Designing an antibody Fv against Maeo_1037

The target is Maeo_1037, a UPF0179 family protein from Methanococcus aeolicus. The site considered here spans a short helical segment, loops and strands, and mixes charged side chains with leucines.

Target sequence: MDKRITLIGSKIAKTGNEFIYCGVLEECSECRFKKICHDGLIVGKRYRIVSVRSAKHPCIAYGDGVKVIEVEPSNNFTILIESKKALEGLTLSHSDIQCNNILCKYYNLCHSEGMPEKYKIMELHEKIKCPKGNSLIKATVSTIN

Starting heavy-chain and light-chain variable domains: VH: QVQLQESGPGLVKPSQTLSLTCTVSGYSISSGYYWHWIRQHPGKGLEWIGSIFYEGDTYYNPSLKSLVTISADTSKNQFSLKLSSVTAADTAVYYCARDYDEGDSPYYMDVWGQGTTVTVSS VL: DIQMTQSPSSVSASVGDRVTITCKASQGIRTYVAWYQQKPGKAPEPLIYEASTLQSGVPSRFSGSGSGTDFTLTISSLQPEDFATYYCQQARSFPLTFGQGTKLEIK

Computed backbone of the complex, before any changes:
């Protein structure tokens, strides 16, 4: 519903990609595109790219330049949660899984960046084989804020 | 060739709403940066009214902010100006213009419409 | 708001003359200036952007220069078709603002 125009690094500017808006960088303080890049975006909010313009523009923050994109809020994430806590429709407080194995193929699902304090389980998927033996299930969750 | 053409009533009564449409041909408005409205009072200079970025954010001259609405309709490749509660002071030639869309040089009007004269008279 | 002040407000000159029009910004705007030419009864047409870059199709007798607050438009050898009003415009920030114009009359 609330589609916004912004700019993002050319290498990640692809339809369907998602990102978390992290705010105005110090390098952007005098940029002529500052308002287009940043107005209307909420720090910490996840967005999905719905369209990409082909023209590139120079940017101090992105060495290969940026492209103009249209985005919409993305409230749903896929994460791993403990199987014993997992029931569709349940609202849980977020807690990180205690694991520091950054080489794990599931690392990003266990340590999802930008998770809100609470979330609602929308859909449960398959259980996964955690190398450390944790009983985990992949879930689609929704932010409540 | 990119062409812009303003359309709307040439005569408007005081206190009514002035409504103009810019029709863009040869170029998609969704491909541009800003789409501008500018006016020129009789015997006077140019005044920027406001701009719209695609179907996104609008920006208005602070002197007109509460009276101005700019909108876009990408299905018709048009963008529009509404100015409420007009007075004789709003009599002017109204132009629409495309923002320059190459490189990192926005905020310049590289293609202008022909202009349409609007007279506010009782 | 950034004010743009042009001088002179009008100038009369002969074909072949060199004409200089100046524009002063109320605060620094780097090179973010455009120049437009407007002939009677017509819309403005772009001449120069980024202070010194000629728009495609503009004769080379037109040139622009300046940075910061002081900018000039120069016509190196005036032609009869250069009779027009000239406007500068700052492109640093909204609201976009124009100079009040300089009317060039051919003697």
């Amino acid at each position: 519903m609330d589609k916004r125009i912004t700019l993002i690094g050319s290498k990640i500017a692809k339809t369907g990609n998602e990102f978390i808006y992290c705010g105005v960088l110090e390098e952007c303080s005098e940029c002529r595109f500052k308002k287009i890049c940043h107005d209307g975006l909420i720090v910490g909010k996840r967005y999905r790219i719905v369209s990409v313009r082909s023209a590139k523009h120079p940017c101090i923050a992105y060495g290969d330049g940026v492209k103009v994109i249209e985005v919409e809020p993305s409230n749903n994430f896929t994460i791993l949660i403990e199987s014993k806590k997992a029931l569709e429709g349940l609202t849980l407080s977020h807690s990180d899984i205690q694991c520091n194995n950054i080489l794990c193929k599931y690392y990003n699902l266990c340590h999802s960046e930008g998770m809100p304090e609470k979330y609602k389980i929308m859909e449960l998927h398959e259980k996964i084989k955690c190398p450390k033996g944790n009983s985990l299930i992949k879930a689609t969750v929704s932010t409540i804020n | 060739q990119v062409q812009l053409q303003e359309s709307g009533p040439g005569l408007v009564k005081p206190s009514q709403t002035l409504s103009l449409t810019c029709t863009v041909s040869g170029y998609s408005i969704s491909s541009g940066y800003y789409w501008h409205w500018i006016r020129q009072h009789p015997g006077k200079g140019l005044e920027w009214i406001g701009s719209i970025f695609y179907e996104g954010d609008t920006y208005y001259n602070p002197s007109l902010k509460s009276l101005v609405t700019i909108s876009a309709d990408t299905s018709k490749n048009q963008f529009s100006l509404k100015l409420s509660s007009v007075t004789a002071a709003d009599t002017a030639v109204y132009y629409c213009a495309r923002d320059y869309d190459e490189g990192d040089s926005p905020y310049y009007m590289d293609v202008w419409g022909q202009g349409t004269t609007v007279t506010v008279s009782s | 708001d950034i004010q743009m002040t042009q001088s002179p407000s009008s100038v009369s000159a002969s074909v072949g003359d060199r004409v200089t029009i100046t524009c002063k910004a109320s605060q620094g705007i780097r090179t973010y200036v455009a120049w437009y030419q407007q002939k009677p009864g017509k819309a403005p047409e772009p001449l120069i952007y980024e202070a010194s870059t000629l728009q495609s199709g503009v004769p080379s007798r037109f040139s622009g220069s300046g940075s910061g607050t002081d900018f000039t438009l120069t016509i190196s050898s005036l032609q009869p078709e250069d009779f027009a009003t000239y406007y500068c415009q700052q492109a640093r920030s909204f609201p976009l603002t124009f100079g009040q114009g300089t009317k060039l009359e051919i003697k």

Residues are numbered sequentially along each chain, not by an antibody convention. Every structure and outcome here comes from a prediction model, and binding has not been measured. Each variant is made from, and compared with, the best design so far, called the template. The starting design has no reliable placement on the target.

The first variant carries heavy-chain D57Q, which swaps an acid in CDR-H2 for a longer, neutral amide. Asp57 has no dependable contacts to begin with. The variant ranks just as poorly as the template and is not kept. Its placement is also uncertain, so removing this charge does not appear to be enough to settle the complex.

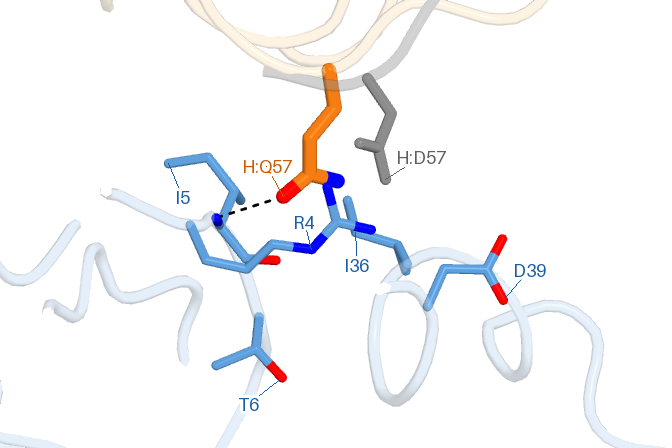
Heavy-chain D57Q is shown with target Arg4, Ile5, Thr6, Ile36 and Asp39, with the old side chain gray, the new one orange and target residues blue. Only one of the repeated predictions is pictured each time, with dashes for its possible hydrogen bonds; the description keeps to bonds found in a majority of the models.

The next variant pairs heavy-chain Y100F in CDR-H3 with light-chain L96P in CDR-L3, again at residues with no assignable contacts. It ranks far higher and becomes the template. The antibody now has a defined position, yet Phe100 only grazes target Lys84, and Pro96 makes no consistent contact. Direct contacts therefore do not explain the gain. Losing the hydroxyl or adding a rigid proline may shape the loops so that their neighbors fit, but the two effects cannot be separated.

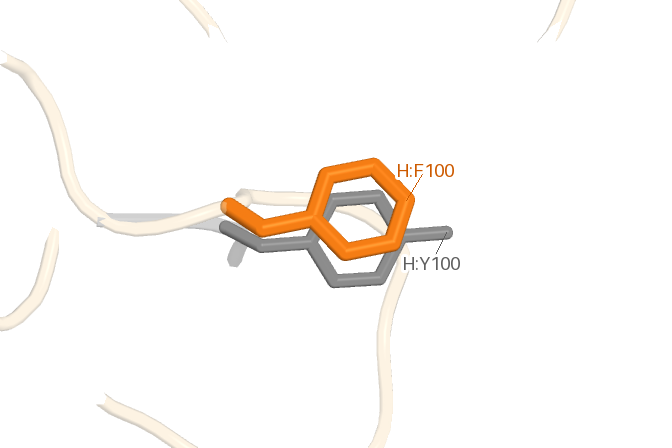
Heavy-chain Y100F is shown with the old binder superimposed on the new pose.

Heavy-chain F100W, D101Y and S105H together put larger rings into CDR-H3. In the template, Phe100 grazes target Lys84, Asp101 holds that lysine through a salt bridge and a backbone hydrogen bond, and Ser105 hydrogen-bonds to target Lys127. The set is predicted to be harmless, and the template stays. Trp100 still grazes Lys84, Tyr101 keeps only the backbone bond, and His105 lightly touches residues including target Ser83, Leu87 and Lys127. Hydrogen bonds from heavy-chain Asp104 to target Ser83 and from light-chain Arg92 to target Glu88 disappear. The salt bridge at position 101 seems dispensable here.

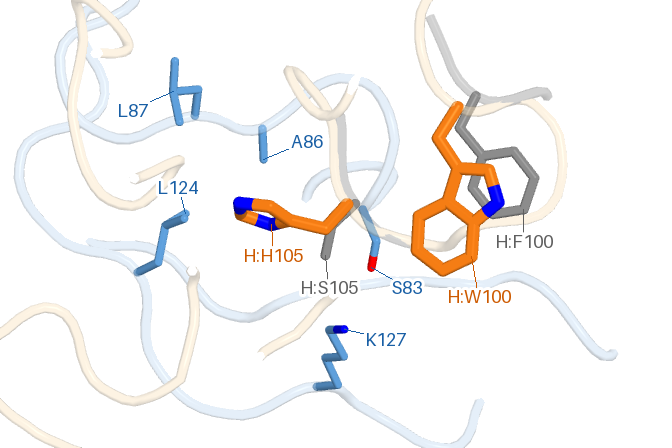
Heavy-chain S105H and F100W are shown with target Ser83, Ala86, Leu87, Leu124 and Lys127.

Another variant combines heavy-chain F100W and S105F, replacing the same light touch on target Lys84 and hydrogen bond to target Lys127. Its rank is about the same, and it is set aside. Phe105 rests against target Ser83 and Lys127, the backbones of heavy-chain Trp100, Gly103 and Asp104 bond to Lys84, and Asp104 also bonds to target Ser135. However, heavy-chain Pro106 leaves target Leu87. Lost nonpolar packing may offset the new bonds.

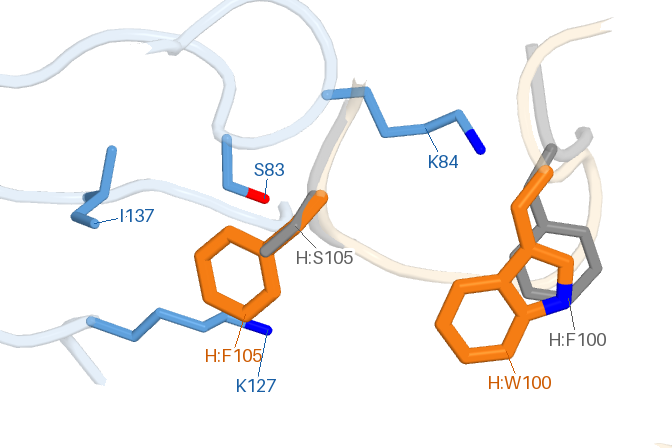
Heavy-chain S105F and F100W appear beside target Ser83, Lys84, Lys127 and Ile137.

Heavy-chain F53Y, F100W, P106D and Y107V come next. Phe53 lies against target Lys85, Phe100 grazes Lys84, Pro106 sits on Lys84, Ala86 and Leu87, and Tyr107 covers Leu87 and Leu90. The modelled interaction gets much weaker, and the variant is dropped. No reliable placement remains. A plausible cause is that aspartate brings a charge to a nonpolar patch while valine is too short to cover the leucines, although no single mutation can be blamed.

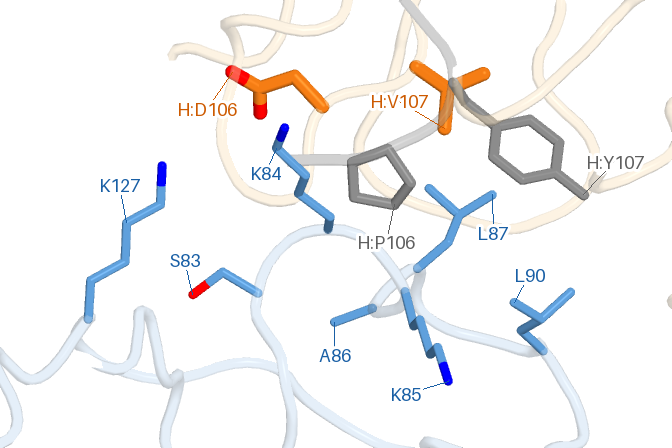
Heavy-chain P106D and Y107V are shown with target Ser83 through Leu87, Leu90 and Lys127.

The following variant carries heavy-chain D57H, G103Q, S105P and Y107I. Asp57 hydrogen-bonds to target Ser93, Gly103 brushes Lys84, Ser105 bonds to Lys127, and Tyr107 covers Leu87 and Leu90. This set is predicted to be very damaging and is not kept. The placement again becomes uncertain. Both disruptive sets replace Tyr107 with a smaller, branched side chain, which suggests that its ring matters. Removing a glycine and adding a proline could also distort the loop.

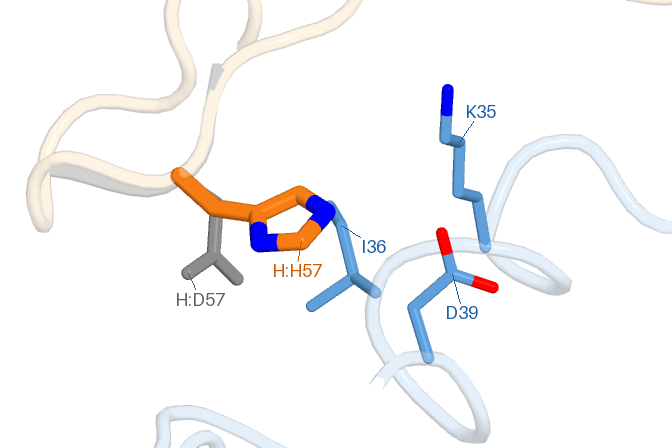
Heavy-chain D57H is shown with target Lys35, Ile36 and Asp39, with the old binder superimposed on the new pose.

Heavy-chain F100W and S105H are then combined with light-chain Y32W and E50Y. Phe100 and Ser105 meet target Lys84 and Lys127 as before, Tyr32 skims target Lys127 and Ile137, and Glu50 forms a salt bridge with Lys127. The variant ranks slightly higher, and all four mutations enter the template. Trp32 now lies against target Leu124, while Trp100, His105 and Tyr50 make only glancing contacts. Heavy-chain Asp104 loses its bond to target Ser83 and its packing against Lys127, and light-chain Arg92 loses its backbone bond to target Glu88. Covering a leucine with the broad tryptophan ring may outweigh these losses, though Y32W is not tested alone.

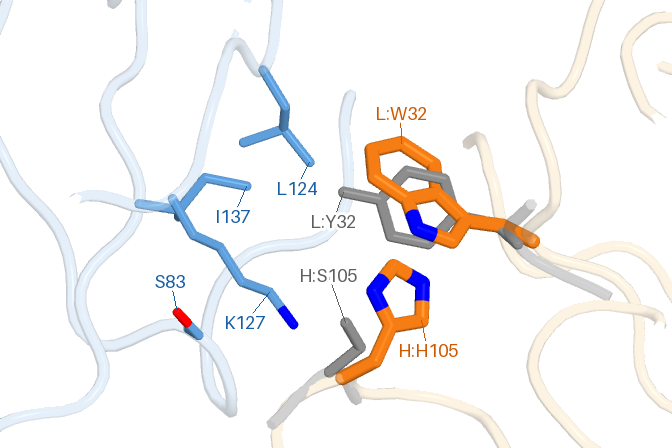
Heavy-chain S105H and light-chain Y32W appear with target Ser83, Leu124, Lys127 and Ile137.

Heavy-chain G103D and light-chain Y50E add acids where Gly103 brushes target Lys84 and Tyr50 brushes target Lys127. The pair is predicted to be tolerated, without displacing the template. Neither acid does more than graze its lysine. Elsewhere, heavy-chain Asp99 gains a salt bridge to Lys84, heavy-chain Asp104 loses its bridge to Lys127, and hydrogen bonds shift. These polar exchanges may roughly cancel.

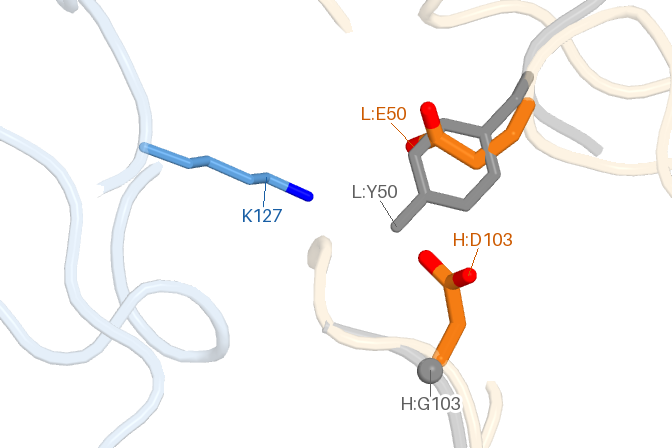
Heavy-chain G103D and light-chain Y50E are shown with target Lys127.

Heavy-chain D101E lengthens a residue whose backbone hydrogen-bonds to target Lys84. The mutation is predicted to be neutral and is not carried forward. Glu101 keeps that bond, as is reasonable for a contact made by the main chain. Heavy-chain Asp104 gains hydrogen bonds to target Lys127 and Ser135, while light-chain Arg30 loses its bond to target His125.

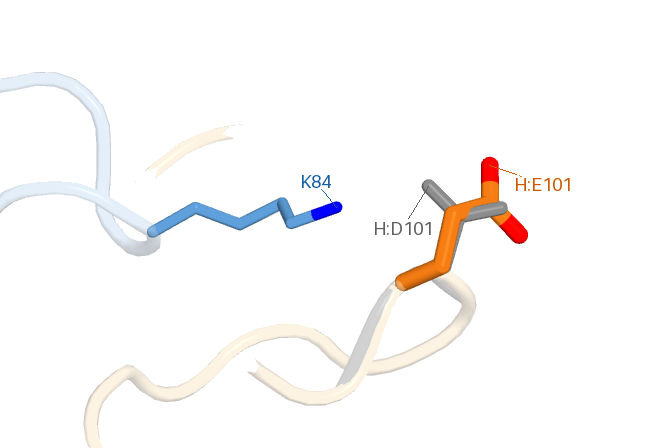
Heavy-chain D101E appears beside target Lys84.

The next variant joins heavy-chain I29F in CDR-H1 with light-chain Y50E. Ile29 has no lasting target contact, and Tyr50 just reaches target Lys127. The pair is predicted to be slightly helpful and gives the new template. Neither new residue contacts the target consistently, and light-chain Ser93 loses a hydrogen bond to target Glu88. The contacts leave this small gain unexplained.

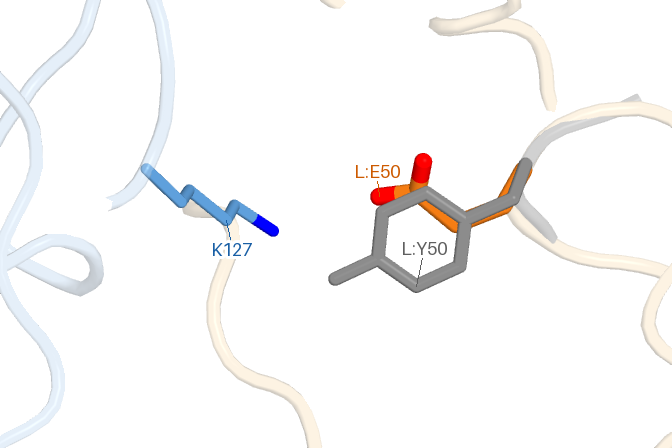
Light-chain Y50E is shown with target Lys127.

Light-chain V33L and E50Y alter residues that do not steadily touch the target. The modelled interaction is about as strong as before, so the template stands. Leu33 stays out of contact and Tyr50 skims target Lys127. Heavy-chain Pro106 adds packing against target Lys85, and light-chain Ser93 regains its bond to target Glu88. Position 50 appears to have little preference between glutamate and tyrosine.

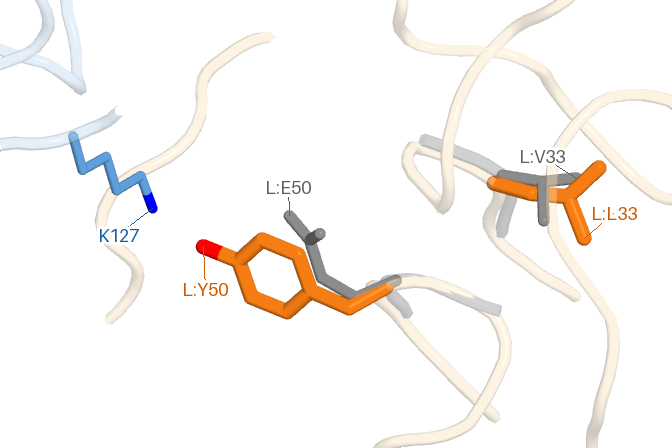
Light-chain E50Y and V33L appear with target Lys127.

Heavy-chain Y54W in CDR-H2 is tried with light-chain V33L, and neither old residue has a persistent target contact. The variant ranks level with the template and is set aside. The larger side chains still do not engage the target, which probably explains the lack of effect.

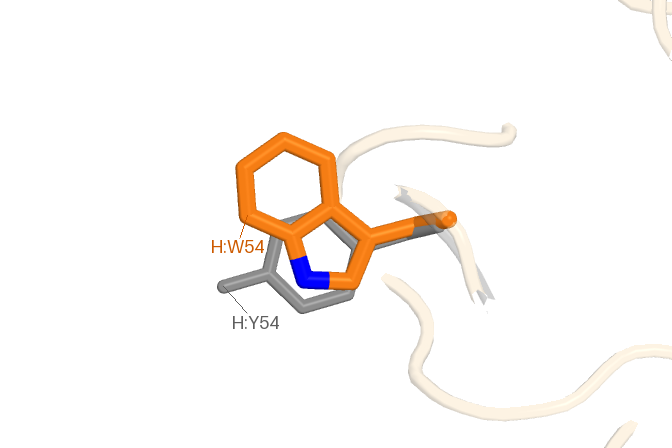
Heavy-chain Y54W is shown, with no target residue near enough to draw.

Heavy-chain F29I, T58E and K65E restore isoleucine in CDR-H1 and add acids to CDR-H2 and the framework. None of the old residues holds a target contact. The set is predicted to be harmless but is not adopted. The new residues also make no steady contact, although the backbones of heavy-chain Trp100 and Gly103 gain bonds to target Lys84. Negative charge away from the site's lysines seems to offer little.

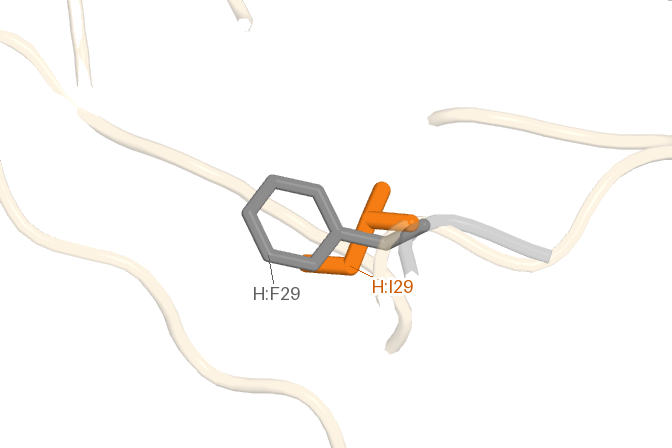
Heavy-chain F29I is shown, with no target residue within drawing range.

Heavy-chain F29I is also paired with light-chain S93N. Phe29 has no regular target partner, while Ser93 rests against target Glu88. The rank hardly moves, and the template is retained. Asn93 keeps that packing, heavy-chain Trp100 and Gly103 again bond to target Lys84, and heavy-chain Phe53 leaves target Lys85. Since reverting Phe29 is tolerated in both settings, it is hard to credit it with the earlier gain.

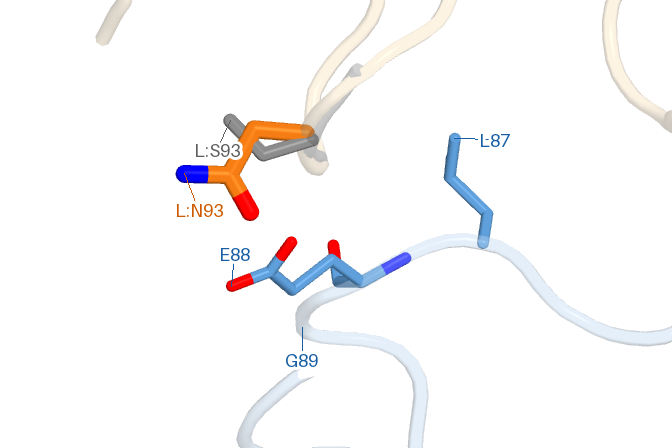
Light-chain S93N appears with target Leu87, Glu88 and Gly89.

The best design overall carries heavy-chain I29F, Y100W and S105H with light-chain Y32W and L96P. It ranks far higher than the start, and its interface is predicted with confidence.

Final sequence: VH: QVQLQESGPGLVKPSQTLSLTCTVSGYSFSSGYYWHWIRQHPGKGLEWIGSIFYEGDTYYNPSLKSLVTISADTSKNQFSLKLSSVTAADTAVYYCARDWDEGDHPYYMDVWGQGTTVTVSS VL: DIQMTQSPSSVSASVGDRVTITCKASQGIRTWVAWYQQKPGKAPEPLIYEASTLQSGVPSRFSGSGSGTDFTLTISSLQPEDFATYYCQQARSFPPTFGQGTKLEIK

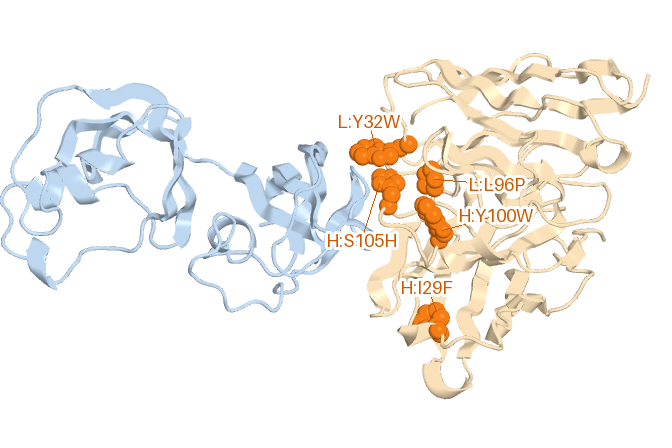
The whole final complex is shown with the target pale blue, the binder pale orange and side chains that differ from the start as orange spheres.

The predictions favor a binder that covers the target's leucines with rings. Heavy-chain Tyr34, Tyr59, Pro106 and Tyr107 and light-chain Phe94 share the patch formed by target Leu87 and Leu90, while light-chain Trp32 covers target Leu124. Heavy-chain Tyr33, Tyr34 and Phe53 also lie along target Lys85. The large gain comes with light-chain Pro96 and heavy-chain Phe100 together, perhaps through loop shape, and tryptophan also serves at position 100.

Around this core, the favored design pairs heavy-chain Asp104 with target Lys127 and light-chain Arg92 with target Glu88. Hydrogen bonds link heavy-chain Asp57 to target Ser93, the backbone of heavy-chain residue 101 to target Lys84, and light-chain Arg30 to the backbone of target Leu124 and His125. Several polar contacts come and go with little predicted effect, and extra bulk or charge away from the interface brings no consistent benefit. What the predictions most disfavor are combinations that trade heavy-chain Tyr107 for a smaller, branched residue while also removing or adding a proline just before it.